The dynein light chain of Vitrella brassicaformis poses a problem of mixed chemistry: the site considered here spreads nonpolar side chains, charged groups and exposed backbone across an N-terminal loop, a helix, and neighbouring strands and loops. A binder must cover the nonpolar surface while compensating polar groups for the water they lose.

The target sequence is: MAVRPIPNELKKQMQRAVIKHTDMNSELQTEVVDVVIGGIDKHAGASGVNLENASRLIKDTLDKQYGAQWHCVLGEGFSFDITAQDGSLMYCFYQGNLAILVFKC

The starting design, a helical minibinder of 92 residues, is: SNHLKRKEHDLKNARIILKLHTLSIEYNKGNLSDFTNLYKSTKAEIAKGDSPALQKRLAAALAMVKKFSALVAKHKRNKAKVEAEIAAIEAS

Computed backbone of the complex, before any changes:
């Protein structure tokens, strides 16, 4: 017996990042969201996302594209209070419950 | 005010996340039902004449039942957290 196909509306929502907070300009937001989604999707497997490898890939990619020193935190259910370089902070959710915090400092 | 604009933005985002968990619950419940039925039908077949193939199918069905049961529970917990978040934002 095969697993049911994922309905199109659910698939659409699973592929969407929801930005909760950012001070990035719109161009940087788009580019960083793509990096975040790409890093998570690359390390997603049958047992879930390898958060350690995903966070490393996201940070390394941002460092290469925009210069050091970026930081990336992935997880479920965390709070933060940080001081970051102006225009470098993004806090978003992907696939509903995976929180992503990126910033430069 | 900037606080009211932030409140409306936060509610919009929380409702999007709520929709994802609601859809995920329904999807995983469907698979849970399907594999629960496979488990039950396989047990009935075993009662009529067991075989290694039937035991393999039973174990696979049980594994899928456990998987989808855990996913339903996870999305229900996350839905409840988002509902609480929405209530807190609305009360602020």
């Amino acid at each position: 017996m095969a697993v049911r196909p994922i309905p199109n509306e659910l698939k659409k929502q699973m592929q969407r990042a929801v930005i909760k907070h950012t001070d990035m300009n719109s161009e940087l937001q788009t580019e960083v969201v793509d990096v975040v989604i790409g890093g998570i999707d690359k390390h997603a497997g049958a047992s879930g996302v390898n958060l350690e490898n995903a966070s490393r890939l996201i940070k390394d990619t941002l460092d290469k594209q925009y210069g050091a020193q970026w930081h990336c935190v992935l997880g479920e259910g965390f709070s933060f209070d940080i001081t970051a370089q102006d225009g470098s902070l993004m806090y978003c959710f992907y696939q509903g419950n995976l929180a992503i915090l990126v910033f430069k400092c | 005010s900037n606080h009211l604009k932030r409140k409306e933005h936060d509610l919009k985002n929380a409702r999007i996340i709520l929709k994802l968990h609601t859809l995920s619950i329904e999807y995983n419940k469907g698979n849970l039902s399907d594999f629960t039925n496979l488990y039950k039908s396989t047990k009935a077949e075993i009662a009529k004449g067991d075989s290694p193939a039937l035991q393999k199918r039973l174990a696979a069905a049980l594994a899928m039942v456990k998987k989808f049961s855990a996913l339903v529970a996870k999305h229900k917990r996350n839905k409840a957290k988002v509902e609480a978040e929405i209530a807190a934002i609305e009360a602020s």

All structures and binding outcomes described here come from computation, not experiment. The binder meets the target mainly through its first helix, with support from its second. Each variant is made from, and compared with, the best design so far, called the incumbent; replacements always refer to the binder.

## Variant 1: Tyr27Ser

Tyr27, in the binder's first helix, hydrogen-bonds to the backbone of target Arg4 and lies against target residues Arg4 through Pro7 and Leu10. With serine, predicted affinity decreases sharply. No reliable binding geometry emerges, probably because so short a side chain cannot span the surface the ring covers.

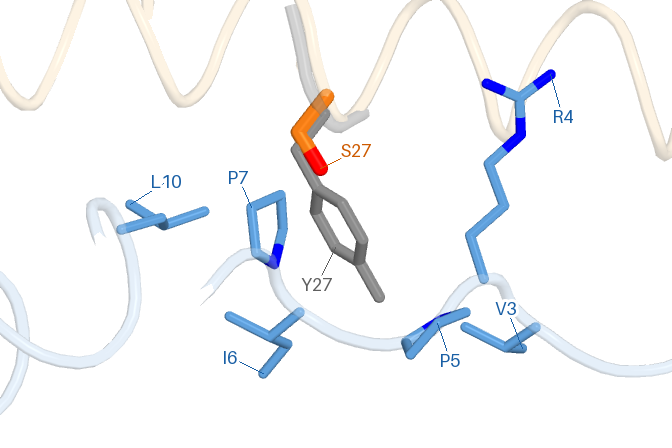
Tyr27Ser, overlaid on the earlier pose, with the old side chain gray, the new one orange, and target residues, including Arg4, Pro7 and Leu10, blue. In every panel, a dashed line is a polar contact in that particular model; only those that persist from model to model count as bonds in the text.

## Variant 2: Ile17Met

Ile17, also in the first helix, rests on target Phe93 and Gly96. Methionine is expected to enhance affinity, and this variant becomes the incumbent. Met17 keeps both contacts and adds target Val18, perhaps through its longer, flexible chain, while binder Lys74 and Asn78 engage target Asn97.

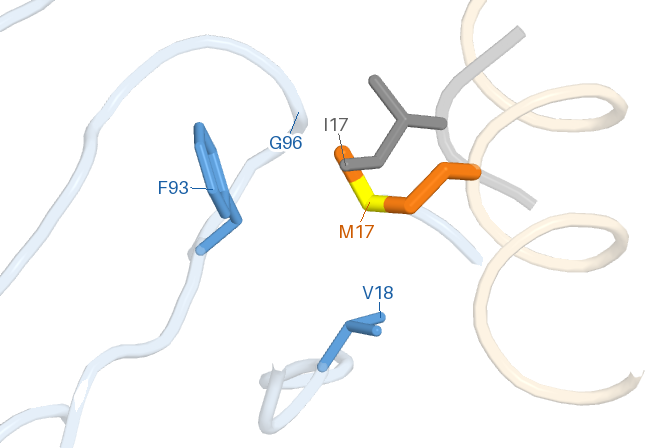
Ile17Met beside target Val18, Phe93 and Gly96.

## Variant 3: Asn13Val

The binder's Asn13 touches target Val18 and hydrogen-bonds to the backbone of target Ile19. Predicted affinity is essentially unchanged with valine, and the incumbent stays. Val13 keeps the Val18 contact, and a new bond from binder His9 to the backbone of target Lys20 may offset the lost hydrogen bond and contacts lost elsewhere.

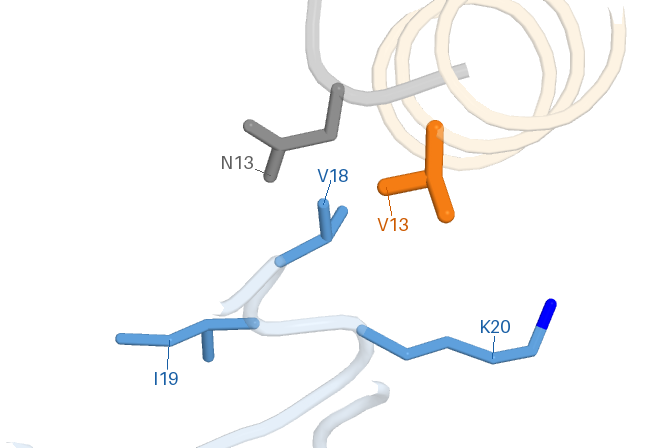
Asn13Val beside target Val18, Ile19 and Lys20.

## Variant 4: His21Met/Leu23Val/Phe68Ser

His21 contacts target Gly96, Leu23 lies on target Glu9 and Leu10, and Phe68, in the second helix, covers target Val3. The triple variant is expected to be a much weaker binder. It cannot be placed on the target with confidence; reduced nonpolar bulk is a plausible cause, but no single replacement can be blamed.

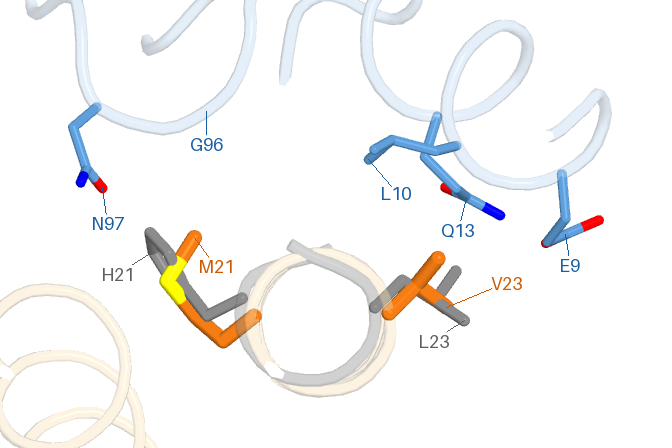
Leu23Val and His21Met near target Glu9, Leu10 and Gly96.

## Variant 5: Leu23Phe/Phe68Ala/Lys74Gly

Leu23 and Phe68, which cover target Glu9, Leu10 and Val3, now change alongside Lys74, the second-helix salt-bridge partner of target Glu76. Predicted affinity decreases. Phe23 keeps leucine's partners, but Ala68 has no steady contact, the bridge disappears, and binder Ile16 loses its packing. These losses presumably outweigh new contacts elsewhere.

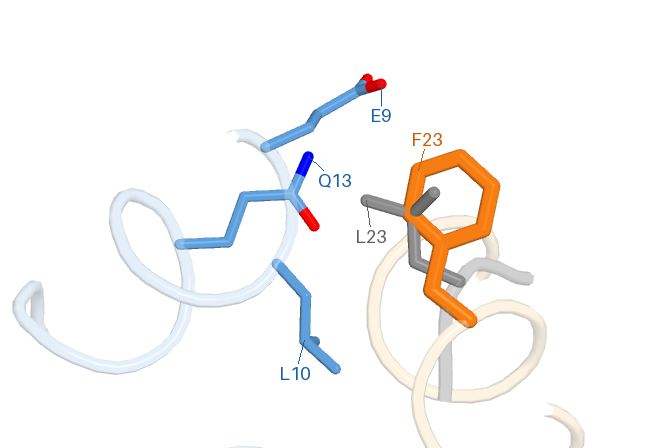
Leu23Phe beside target Glu9, Leu10 and Gln13.

## Variant 6: Tyr27His

Histidine replaces the tyrosine lying along the target's N-terminal loop. This is expected to reduce affinity greatly. As with serine, the complex is poorly defined, suggesting that a smaller, more polar ring cannot supply tyrosine's reach and packing surface.

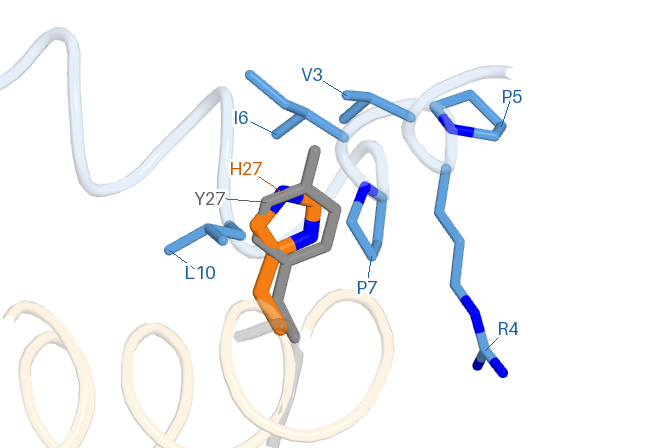
Tyr27His, overlaid on the earlier pose, near target Arg4, Pro7 and Leu10.

## Variant 7: Leu20Phe

The binder's Leu20 sits between the target's helix, at Gln13 and Met14, and its loop, at Gln95 and Gly96. The phenylalanine variant is expected to be a weaker binder. The ring gains target Leu10 but leaves Gln95, and binder His21, Lys74 and Asn78 lose their loop contacts, so the extra bulk seems poorly accommodated in this background.

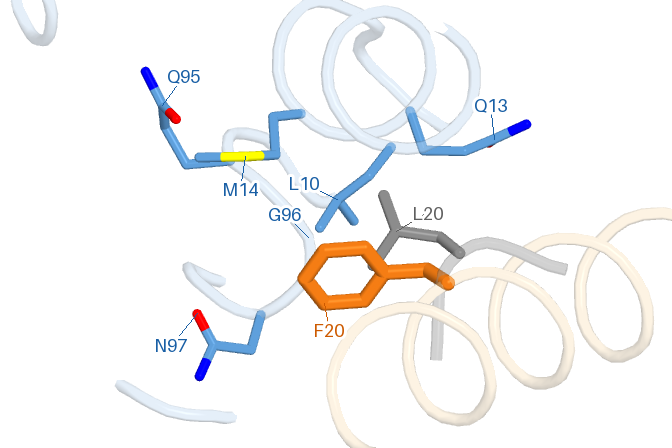
Leu20Phe among target Leu10, Gln13, Met14 and Gly96.

## Variant 8: His9Phe/Leu20Ala/Asp34Tyr

Along the first helix, His9 grazes target Ile19, Leu20 spans target Met14 and Gly96, and Asp34 pairs with target Arg4. Predicted affinity decreases steeply. No dependable arrangement is found; a cavity at position 20 and the removal of a salt bridge could both contribute.

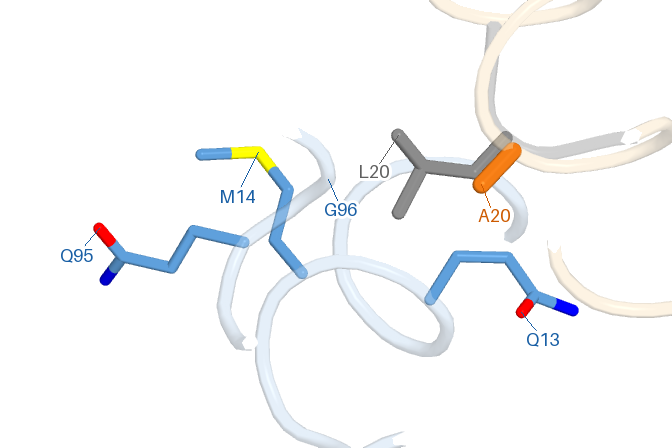
Leu20Ala among target Gln13, Met14, Gln95 and Gly96.

## Variant 9: Asn31Phe

The binder's Asn31 lies against target Arg4 and hydrogen-bonds to its backbone. Phenylalanine is expected to reduce affinity substantially. The ring still touches Arg4 but cannot make the bond, and binder Phe35 and Phe68 lose target Val3. The amide may therefore hold the target's loop in place for neighbouring contacts.

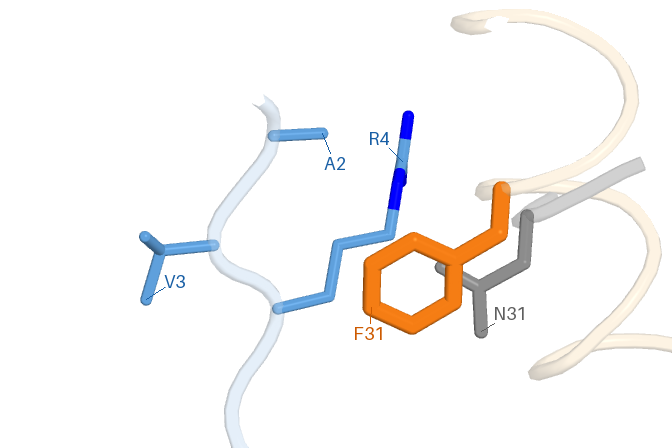
Asn31Phe beside target Ala2, Val3 and Arg4.

## Variant 10: Leu23Trp/Asn31Thr/Phe35Ala

Leu23 meets target Glu9 and Leu10, Asn31 bonds to target Arg4, and Phe35 covers target Met1 and Val3. This combination is expected to be a far weaker binder. Its placement is uncertain, so crowding by tryptophan and a loosened hold on the target's N-terminus remain conjectures.

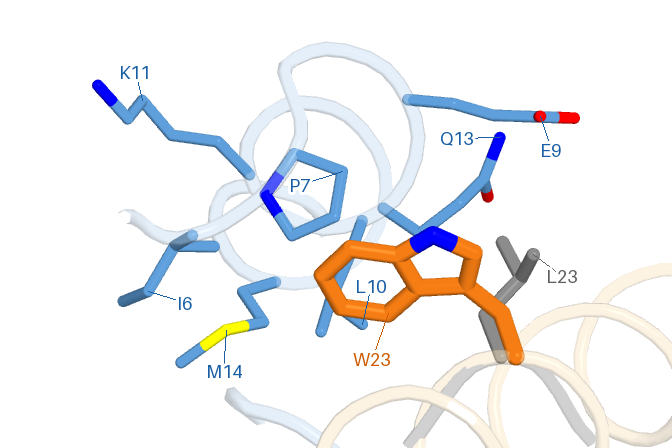
Leu23Trp, overlaid on the earlier pose, near target Glu9, Leu10 and Gln13.

## Variant 11: Ile16Ala

The binder's Ile16 leans on target Arg16 and Val18. On truncation to alanine, predicted affinity decreases. Ala16 only brushes target Gln13 and Arg16, consistent with a methyl group burying too little surface.

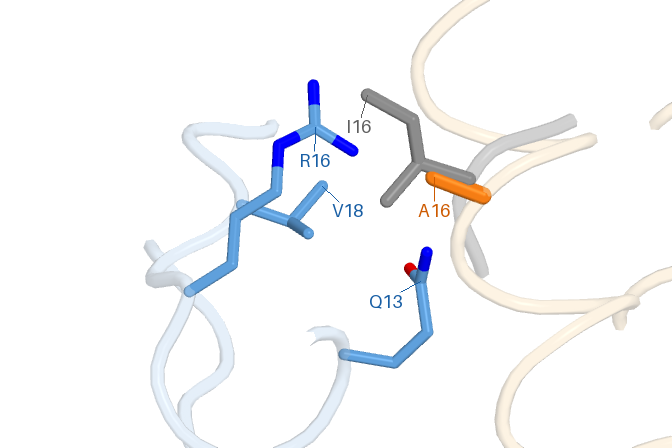
Ile16Ala near target Gln13, Arg16 and Val18.

## Variant 12: Leu23Glu

A carboxylate replaces the leucine lying on target Glu9 and Leu10. Predicted affinity increases, and the incumbent now carries Ile17Met/Leu23Glu. Glu23 hydrogen-bonds to target Gln13, and binder His21 to the backbone of target Gly96. These polar gains apparently outweigh packing lost at binder positions 16, 19 and 23.

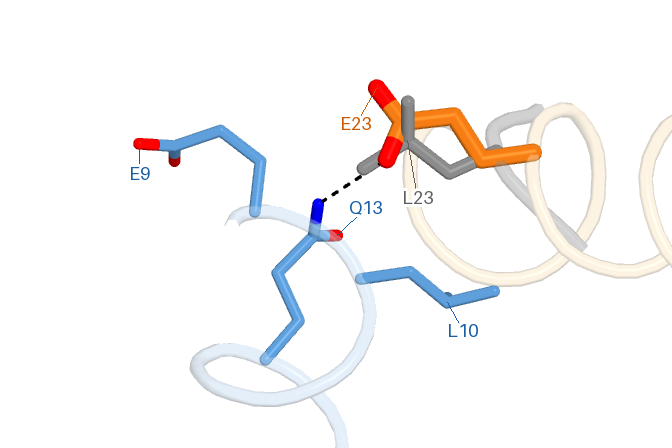
Leu23Glu beside target Glu9, Leu10 and Gln13.

## Variant 13: Asn13Val/Met17Ile/Leu20Phe

In the new incumbent, Asn13 engages target Val18 and Ile19, Met17 touches target Val18, Phe93 and Gly96, and Leu20 meets target Gln13, Gln95 and Gly96. Replacing all three is expected to reduce affinity severely. The binder adopts a different pose, with Ile17 on target Asp60 and Lys64 and Phe20 on target Gly38, Leu57 and Thr61, which suggests a poor fit at the original site.

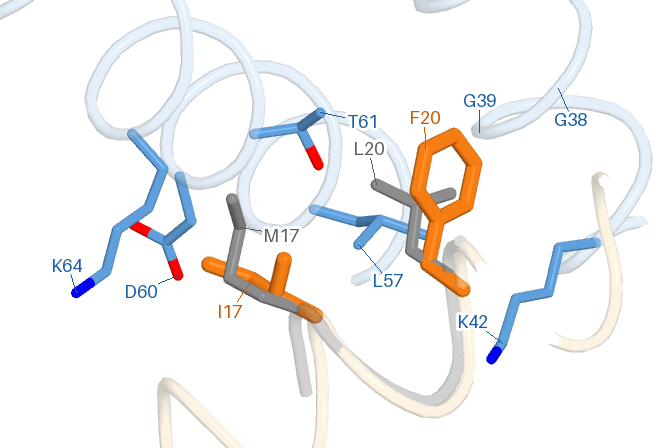
Leu20Phe and Met17Ile, with the old binder overlaid on the new pose, near target Gly38, Leu57, Asp60 and Lys64.

## Variant 14: Leu20Phe

Leu20, which touches target Gln95 and Gly96 and bonds through its backbone to target Gln13, is now replaced alone, with Glu23 present. Predicted affinity decreases markedly. Phe20 reaches target Leu10 and Met14, but the backbone bond is lost, as are binder His21's bond to target Gly96 and binder Lys74's bridge to target Glu76. The ring may disturb this incumbent's polar network.

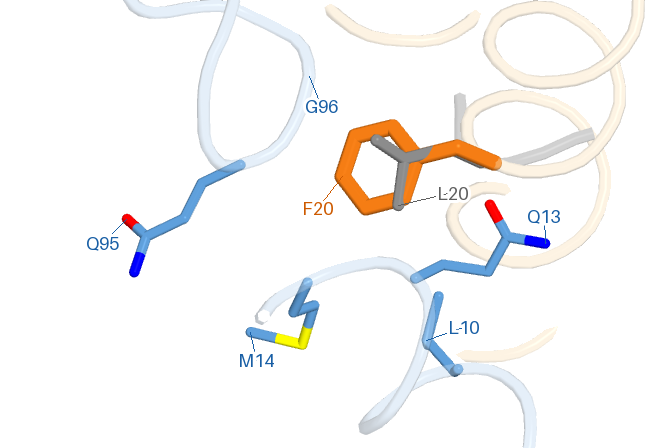
Leu20Phe among target Leu10, Met14, Gln95 and Gly96.

## Variant 15: Met17Ile

Met17, in contact with target Val18, Phe93 and Gly96, reverts to isoleucine. The revertant is expected to be a weaker binder. Ile17 keeps Val18 and Phe93 but misses Gly96, again suggesting that methionine spans this patch better.

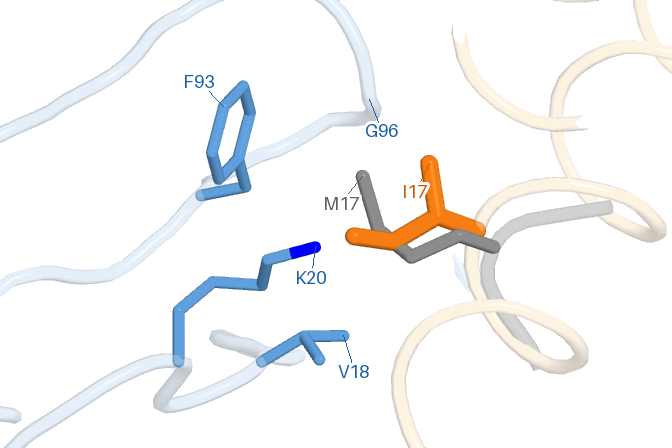
Met17Ile beside target Val18, Phe93 and Gly96.

## Variant 16: Met17Asp/His21Gln/Glu23Leu

Met17 covers the patch around target Phe93, while His21 and Glu23 bond to target Gly96 and Gln13, respectively. There is a large decrease in predicted affinity. Asp17 pairs with target Lys20 but leaves Phe93, Gln21 scarcely reaches Gly96, and Leu23 returns to target Glu9 and Leu10. Placing a charge on nonpolar surface may be costly, although that effect is not isolated.

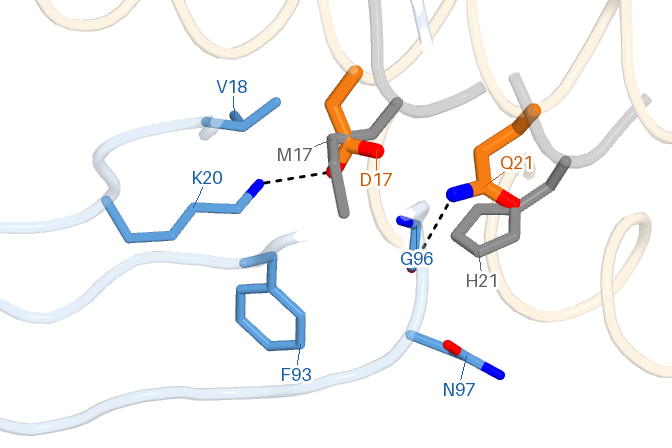
Met17Asp and His21Gln near target Val18, Lys20, Phe93 and Gly96.

## Variant 17: His21Glu

The binder's His21 rests on target Gly96 and bonds to its backbone. Glutamate is expected to reduce affinity greatly. Glu21 only skims that loop, and binder Met17, Leu20 and Lys74 also lose contacts. A likely reason is that a carboxylate, unlike histidine, cannot donate a hydrogen bond to a backbone carbonyl.

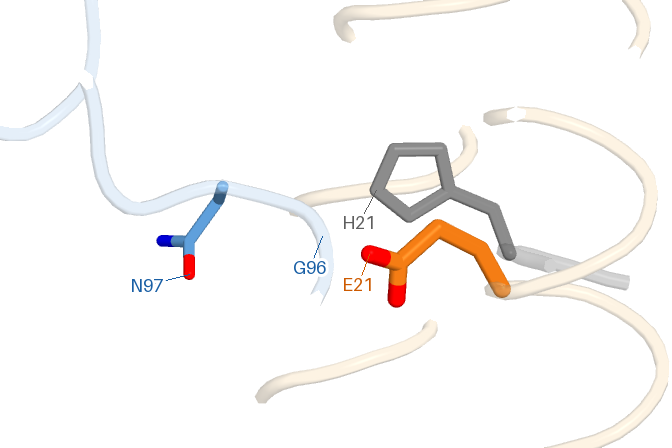
His21Glu beside target Gly96 and Asn97.

## Variant 18: Asn13Val/Leu20Phe/Glu23Leu

Asn13 bonds to the backbone of target Ile19, Leu20 touches target Gln95 and Gly96, and Glu23 bonds to target Gln13. This variant is expected to be a stronger binder and becomes the incumbent. Val13 nestles against target Val18, Lys20 and Phe93; Phe20 against target Leu10, Met14, Gly96 and Asn97; and Leu23 against target Glu9 and Leu10. Binder His9 bonds to the backbone of target Ile19 and Lys20. Since Asn13Val alone is predicted to be neutral and Leu20Phe alone unfavorable, the replacements appear to cooperate, perhaps by forming a continuous nonpolar face.

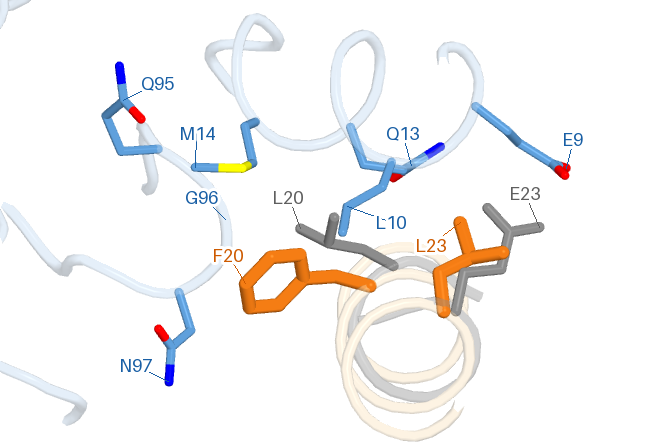
Leu20Phe and Glu23Leu near target Glu9, Leu10, Met14, Gly96 and Asn97.

## What the target asks of a binder

Variant 18 is the best design overall. It differs from the start by Asn13Val/Ile17Met/Leu20Phe, has a confidently modelled interface, and is expected to be a much stronger binder than the starting design.

Its sequence is: SNHLKRKEHDLKVARIMLKFHTLSIEYNKGNLSDFTNLYKSTKAEIAKGDSPALQKRLAAALAMVKKFSALVAKHKRNKAKVEAEIAAIEAS

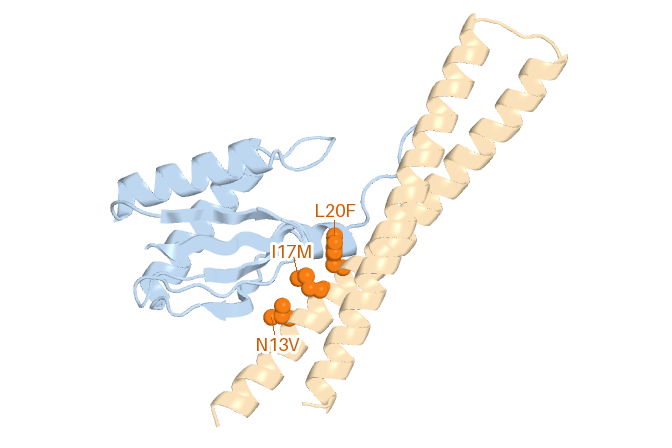
The final complex, with the target pale blue, the binder pale orange, and side chains that differ from the start as orange spheres.

Along the target's N-terminal loop, the predictions favor tyrosine at binder position 27 and asparagine at 31, both bonded to the backbone of target Arg4. Binder Asp34, Phe35 and Phe68 support this region, and Lys19, Lys74 and Glu85 form salt bridges elsewhere, though none is tested alone.

Over the target's strands and helix, the predictions favor a substantial nonpolar side chain at binder position 16, flexible methionine at 17, and Val13, Phe20 and Leu23 as a set, with histidine retained at 21. Glu23 is a polar alternative favored only alongside Leu20. They disfavor smaller residues at 16 or 27, phenylalanine at 31, glutamate at 21, and Phe20 without its accompanying Val13, Met17 and Leu23.